Target, a thiosulfate sulfurtransferase from a Candidatus Thermofonsia Clade 3 bacterium: MRTGDQVMAALGAPVKLVDVRSPQEFSGEQSRAKRFGHIPGAVNVPRASLVAPDGTLLPPEALREKFAQVGIDGRAPEIVTYCNAGVSASFGLLALRVAGFANSAVYDGSWKDWGNDDRRPIA

Starting minibinder, 68 residues: DRFVRFILKILDKAPLKDLRKFTKVFLKFLEAEDSFDDGDDGDDDDFFGEEDEDAFKDFMSDAEDILD

Predicted complex (target, then binder):
Amino acid sequence: MRTGDQVMAALGAPVKLVDVRSPQEFSGEQSRAKRFGHIPGAVNVPRASLVAPDGTLLPPEALREKFAQVGIDGRAPEIVTYCNAGVSASFGLLALRVAGFANSAVYDGSWKDWGNDDRRPIA
Amino acid sequence: DRFVRFILKILDKAPLKDLRKFTKVFLKFLEAEDSFDDGDDGDDDDFFGEEDEDAFKDFMSDAEDILD
């Protein structure tokens, strides 16, 4: 579990931030917090994209391909997921662990913490 | 906060085969929570807080059934 201060300190470090919110929230078209956008350097892997049409989690190989499309592969450093409040990000963590990414964690405060704190940069 | 800690316990303890079974339970919980995210109506809704706790209790019970 990661705090907002830990994520702030990791900006520009070899840590991959994965935003599991909708594309509209990632782009800044919608927001559940005061400010619009995403954490600088984050990549978007919407939670819905991790599930097959029949409602099951994608198999490990498909999950690895999905993450590879956004630059997360077997050489990835620490990976940190976030969403609006930490719940969907925990599903993202589940998917990362099934795909074999053991060095992974959740930013529990997520966008409600980051997007409501004027000290935090936004992309 | 309690939810994320519970999930981390499961991810640390459960074998990979059980993690895939856990997915169905987790998705059911996420669908219930998405229904409650309309909370722009504010403070008088009876479901807010207590319904989240009931859904979380159901989630924990279902998860324990899978792991044991």

The site centres on a helical stretch of the target that displays V87, S90, F91, L93, L94 and V98, with charged R32, R47, R97, D108 and K112 around it. The binder lays its first two helices across this surface. Every structure and binding outcome here is a computed estimate, and none has been measured. Each trial mutates the template, meaning the best binder so far.

## Trial 1

Binder D58, in helix 4, has no steady contact with the target. Does D58Q make the association less stable?

Prediction: No, stability is about the same, and the template stays. Q58 makes no steady contact either. Elsewhere, binder D44 pairs with target K112 and binder F47 meets target A85 and V87, without evident benefit.

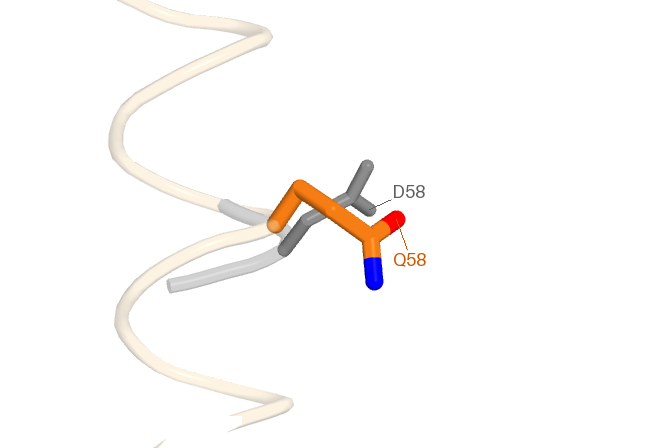
Binder mutation D58Q, with no target residue near enough to draw; close-ups show old side chains in gray, new ones in orange and target residues in blue. These views use one predicted model apiece and draw its polar contacts as dashes; the text goes by what most predictions agree on, which may be fewer bonds.

## Trial 2

In helix 2, L16 rests on target V98, and L27 on target V51 and F91. Is L16E+L27W good or bad for binding?

Prediction: Neither, so the template stays. E16 only grazes V98, while W27 adds target R47 and G55 to the leucine's partners. A loss at one position may cancel a gain at the other.

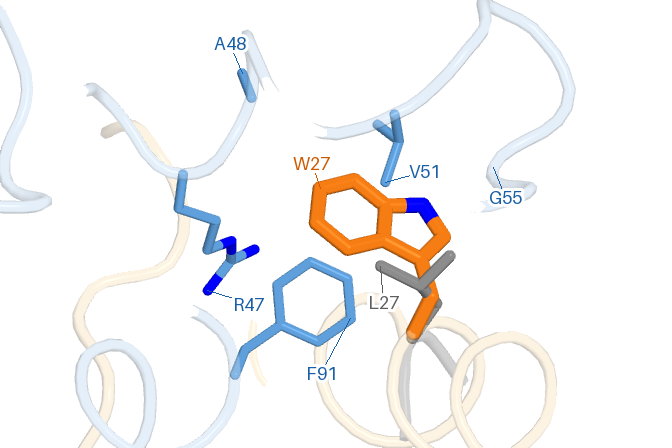
L27W with target R47, A48, V51, G55 and F91.

## Trial 3

Also in helix 2, R20 brushes target L57 through P60 and V98, while T23 lies against target L57 and F91. What is the effect of R20I+T23G on binding?

Prediction: Positive, and this becomes the template. I20 settles on V98, G23 skims target F91 and L94, and binder F22 now reaches L94. Isoleucine probably suits this nonpolar patch, and glycine may let the helix sit closer, but their contributions cannot be separated.

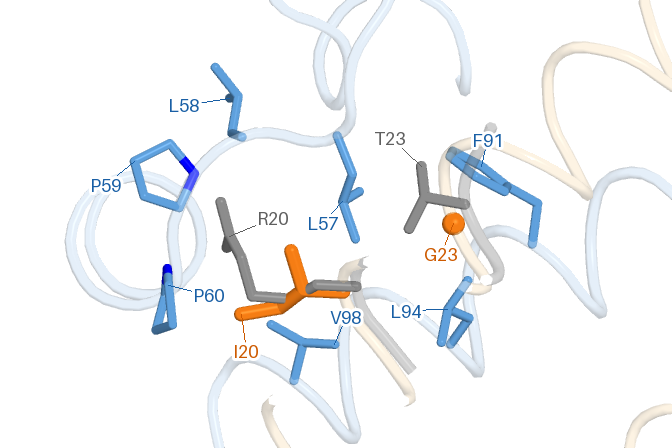
T23G and R20I with target L57 through P60, F91, L94 and V98.

## Trial 4

Binder D1 hydrogen-bonds through its backbone to target D108, bringing two negative charges close together. L27 touches target V51, T56 and F91. How would you characterise the binding outcome of D1S+L27W?

Prediction: Improved binding, and both mutations are kept. The binder shifts position. S1 retains the backbone bond and adds a side-chain hydrogen bond to D108, while W27 spreads over target R47, A48, V51, G55 and F91. Relief of repulsion and a broader packing surface could both contribute.

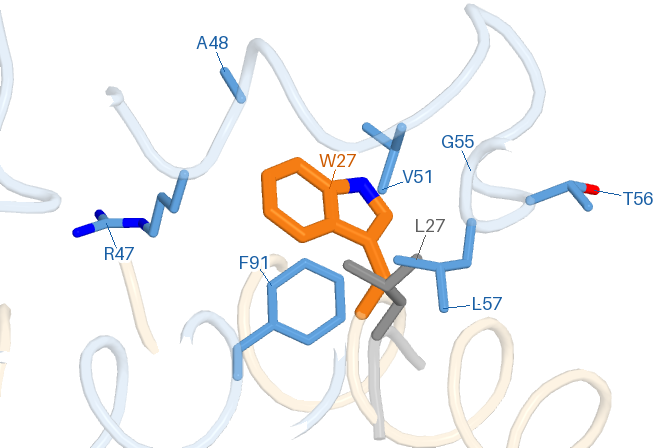
L27W with target R47, A48, V51, G55, T56, L57 and F91.

## Trial 5

L11 in helix 1 sits on target L93 and L94, F26 in helix 2 sits on target S90 and F91, and loop residue D37 lightly touches target R32 and N84. Could you tell me whether L11F+F26M+D37E tends to improve or spoil binding?

Prediction: It tends to spoil it, so the template stays. F11 keeps the same partners, M26 adds L94, and E37 still grazes R32. These contacts do not explain the decline, though the new shapes may fit less well.

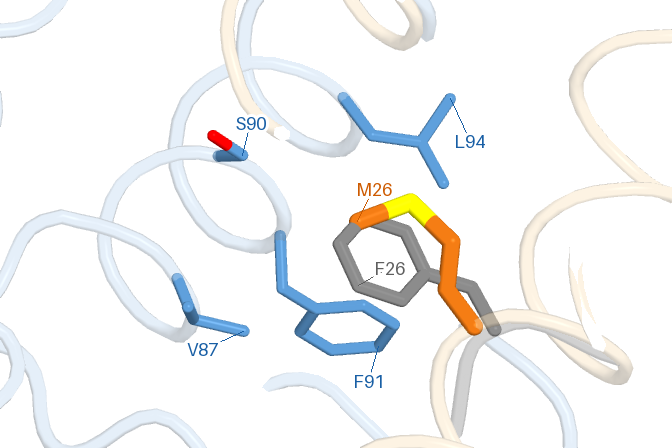
F26M with target V87, S90, F91 and L94.

## Trial 6

L11 covers target L93 and L94, and L30 in helix 2 leans on target F91. Is the interaction likely to be reinforced by L11N+L30D?

Prediction: No, it is likely to be severely undermined, and the template stays. No reliable bound arrangement emerges, so the new contacts are unknown. Polar side chains probably pay heavily for losing water against this hydrophobic surface, though either mutation could be responsible.

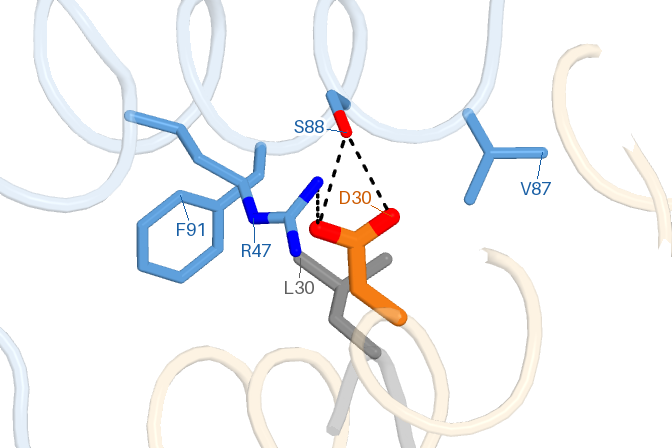
L30D with target R47, V87, S88 and F91.

## Trial 7

F26 contacts target S90 and F91, and loop residue D40 forms a salt bridge with target R32. Does F26E+D40L make the association less stable?

Prediction: Yes, it becomes less stable, and the template stays. Neither new residue holds a steady contact. The binder shifts, pulling W27 off target R47 and A48. Losing the central ring, the salt bridge or both plausibly accounts for the decline.

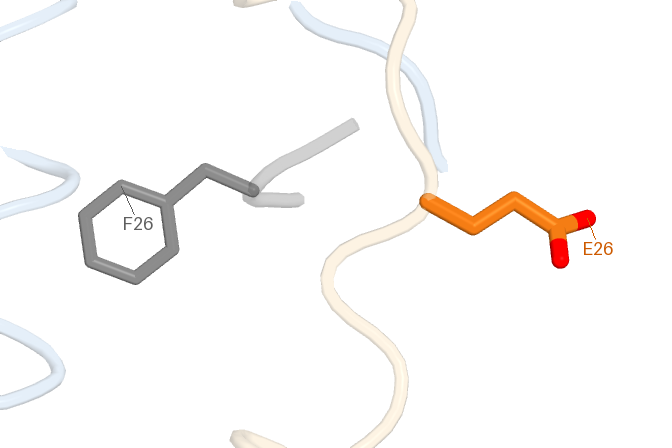
F26E, with the old binder laid onto the new pose and no target residue near enough to draw.

## Trial 8

Along helix 2, L16 touches target V98, F29 brushes target V87, and L30 meets target F91. Is L16I+F29L+L30W good or bad for binding?

Prediction: Very bad, so the template stays. The complex cannot be modelled with confidence, although all three replacements are hydrophobic. Tryptophan may be too bulky at position 30, but the other mutations cannot be ruled out.

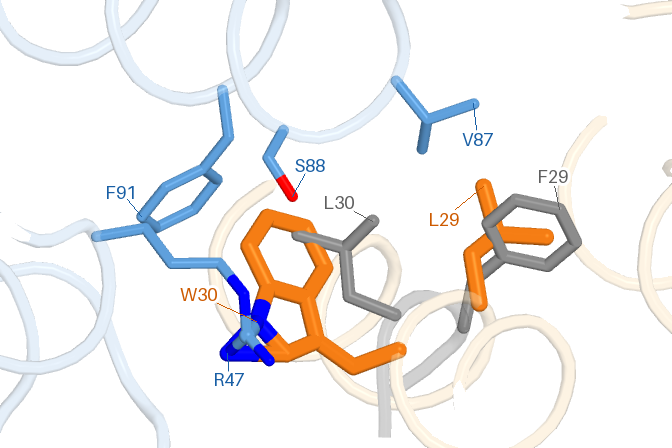
L30W and F29L with target R47, V87, S88 and F91.

## Trial 9

D43, in helix 3, makes no lasting contact with the target. What is the effect of D43E on binding?

Prediction: Neutral, and the template stays. E43 carries the same charge on a longer side chain and still finds no steady partner.

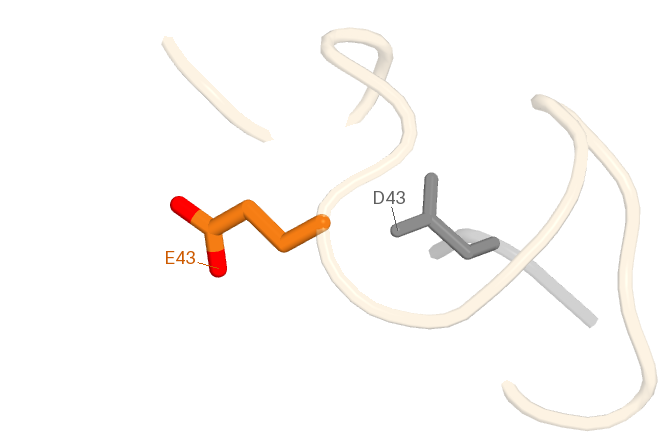
D43E, with the old binder laid onto the new pose and no target residue near enough to draw.

## Trial 10

L11 lies against target L93 and L94. How would you characterise the binding outcome of L11I?

Prediction: Essentially unchanged binding, so the template stays. I11 keeps both partners and adds target R97, while small gains and losses occur elsewhere. The patch appears to accept either of these similarly sized aliphatic residues.

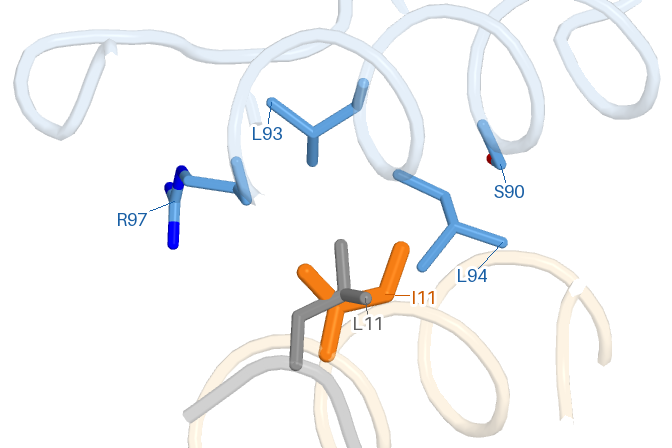
L11I with target S90, L93, L94 and R97.

## Trial 11

F3, early in helix 1, rests on target V87. Would you say F3V tends to improve or spoil binding?

Prediction: It tends to improve it, giving a new template. V3 still touches V87, and the helix's other contacts rearrange: binder V4 gains V87 and binder L8 gains target M1 and V106, while V4 leaves those two and S1 loses its side-chain bond to target D108. The smaller residue may let the helix seat more comfortably.

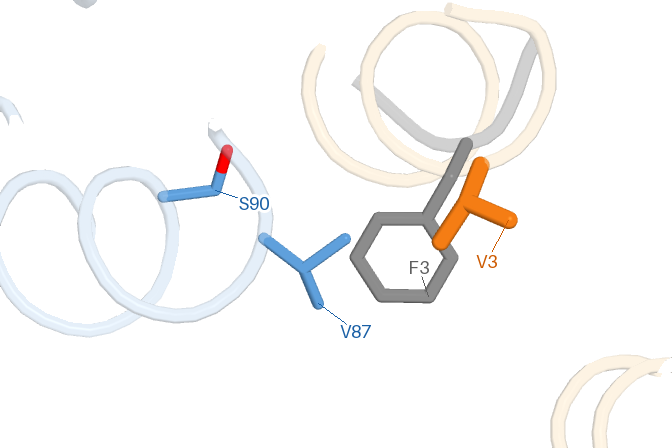
F3V with target V87 and S90.

## Trial 12

L8 touches target M1 and V106, L11 touches target L93 and L94, and E33 in helix 2 has no steady partner. Is the interaction likely to be reinforced by L8V+L11I+E33L?

Prediction: Yes, likely reinforced, and all three are carried forward. V8 only brushes L93, I11 adds target R97, and L33 grazes target V87. L11I alone was neutral on the previous template, so the gain may depend on the other mutations or the combination. Their light contacts offer little explanation.

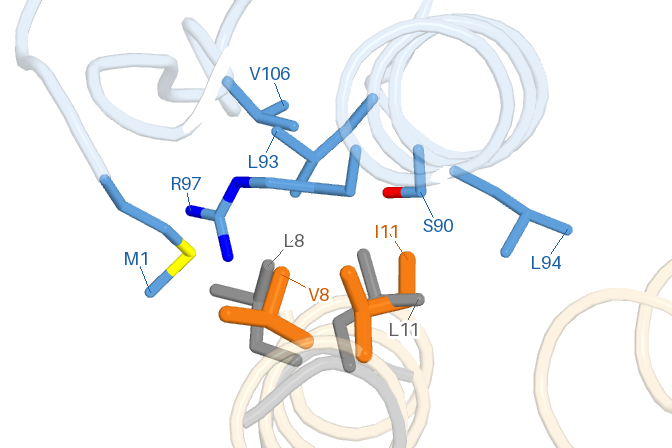
L11I and L8V with target M1, S90, L93, L94, R97 and V106.

## Trial 13

V4 nestles among target M1, G86, V87 and D108. I20 touches target V98, and binder F47 in helix 3 touches V87. Does V4I+I20Y+F47W make the association less stable?

Prediction: Yes, it becomes less stable, and the template stays. I4 keeps the same partners. Y20 adds target L57 through P60, with a hydrogen bond to the L58 backbone, but W47 has no steady contact. That loss, or crowding by the larger residues, may outweigh the additions.

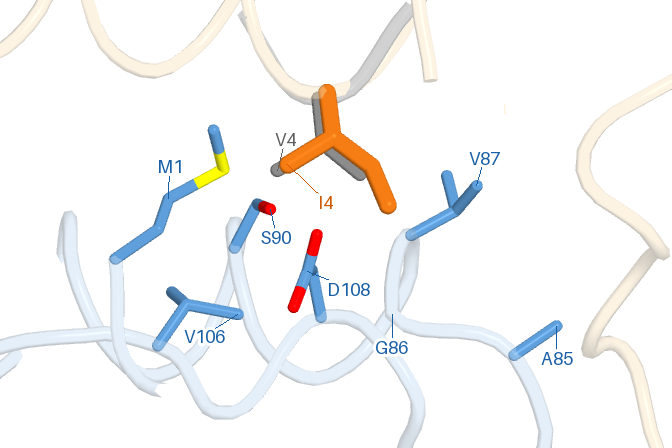
V4I with target M1, A85, G86, V87, S90, V106 and D108.

## Trial 14

In the loop after helix 2, D40 now has no steady partner, and D41 skims target R32 and K112. Is D40N+D41G good or bad for binding?

Prediction: Neither, and the template stays. N40 remains unengaged and G41 just grazes K112. These two negative charges seem to contribute little in this template.

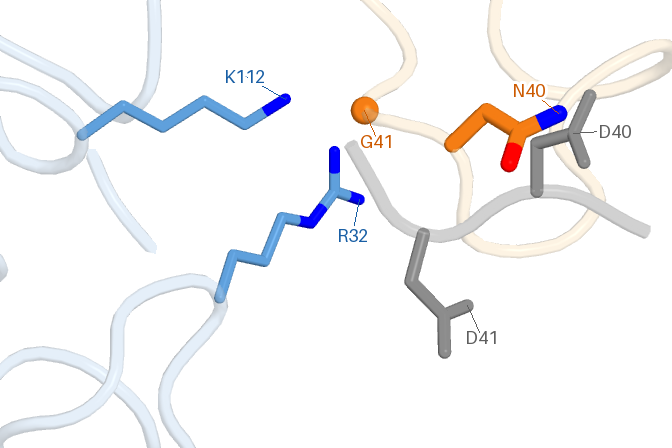
D40N and D41G with target R32 and K112.

## Trial 15

F26 lies across target V87, S90 and F91, while D34 in helix 2 forms a salt bridge with target R47. What is the effect of F26W+D34E on binding?

Prediction: Negative, and strongly so. The template stays. W26 trades V87 for target L94, E34 loses the salt bridge, and binder W27 parts from R47. The larger ring may fit poorly, or the longer acid may misplace its charge.

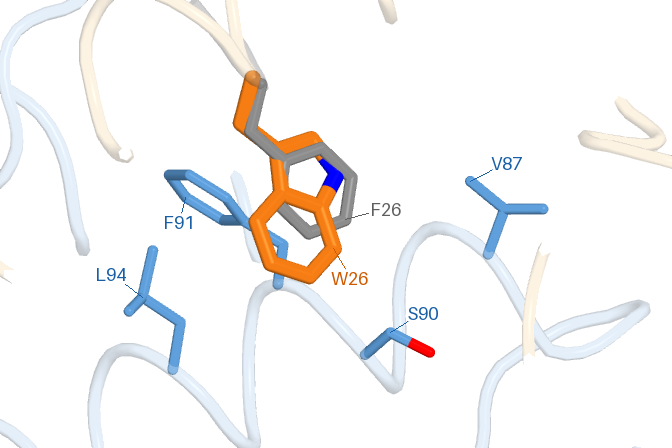
F26W with target V87, S90, F91 and L94.

## Trial 16

In the current template, D43 lightly touches target K112. How would you characterise the binding outcome of D43E here?

Prediction: Binding is about the same, and the template stays. E43 now rests against target V87, but this peripheral contact apparently adds little.

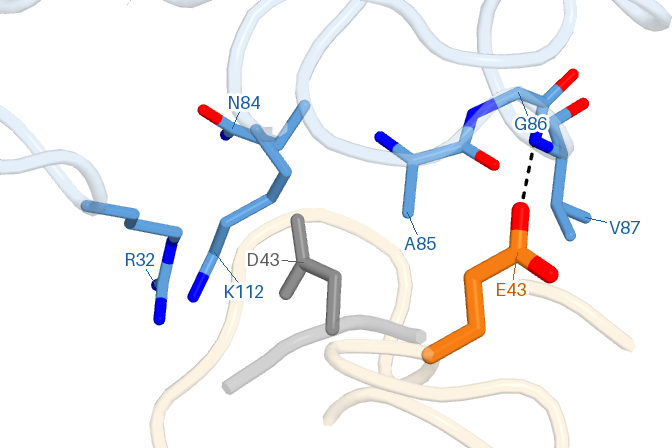
D43E with target R32, N84, A85, G86, V87 and K112.

## Trial 17

The backbone of S1 hydrogen-bonds to target D108, and F26 covers target V87, S90 and F91. Could you tell me whether S1K+F26Y tends to improve or spoil binding?

Prediction: It tends to spoil it badly, so the template stays. K1 forms a salt bridge with D108, and Y26 hydrogen-bonds to the backbone of V87 and F91. However, binder V4 loses D108 and binder L30 loses target R47. Accommodating the tyrosine hydroxyl may disturb a snug fit, though the lysine could share the blame.

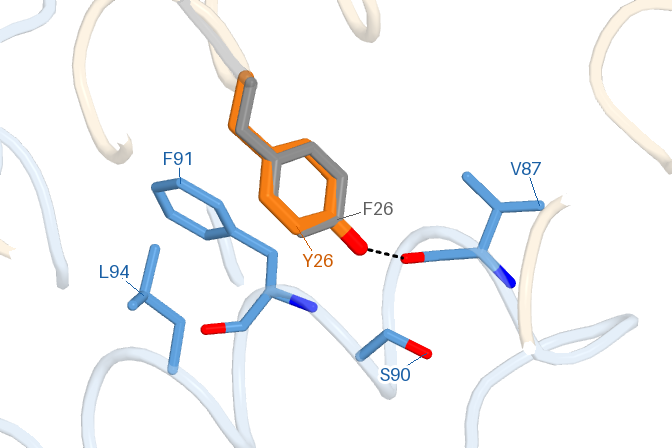
F26Y with target V87, S90, F91 and L94.

## Trial 18

D68, the binder's C-terminal residue, has no steady target contact. Is the interaction likely to be reinforced by D68N?

Prediction: No, it is likely left as is, and the template stays. N68 is equally unengaged, so the charge here seems unimportant.

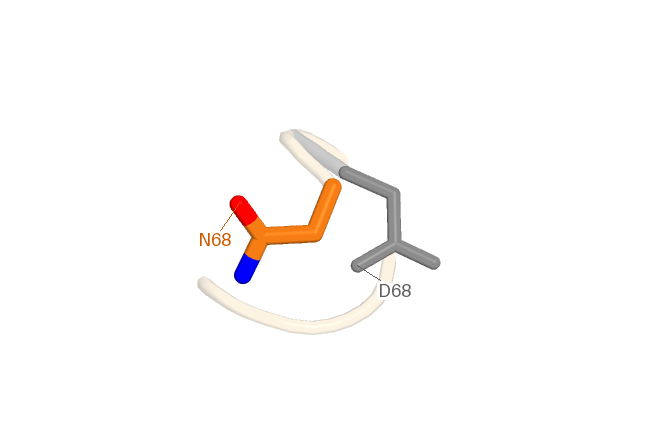
D68N, with no target residue near enough to draw.

## What the target wants

The best design comes from trial 12 and carries D1S+F3V+L8V+L11I+R20I+T23G+L27W+E33L. It has a confidently modelled interface and is predicted to bind far better than the starting binder.

Final sequence: SRVVRFIVKIIDKAPLKDLIKFGKVFWKFLEALDSFDDGDDGDDDDFFGEEDEDAFKDFMSDAEDILD

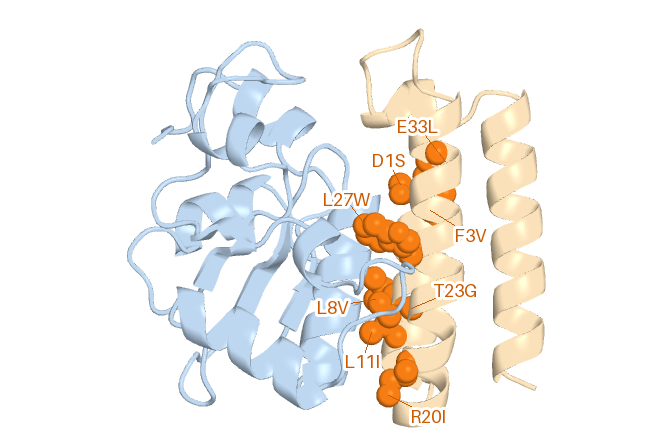
The final complex, with the target in pale blue, the binder in pale orange and side chains that differ from the start as orange spheres.

The predictions favor closely fitted hydrophobic side chains along two binder helices. In helix 1, they favor valine over phenylalanine at position 3 beside target V87, and accept leucine or isoleucine at 11 against target L93 and L94. In helix 2, the preferred design places aliphatic L16 and I20 on target V98, a small G23 nearby, and F26, W27 and L30 around target F91.

At the edges, that design has uncharged S1 beside target D108 and keeps salt bridges from binder D12, D34 and D37 to target R97, R47 and R32, respectively. Changes at binder positions 41, 43, 58 and 68 make little predicted difference.

The predictions argue for keeping F26 and L30, since every variant that replaces either fares worse, although always in the company of other mutations. They also discourage polar residues on the hydrophobic face, and added bulk or hydrogen bonds that come at the expense of existing packing.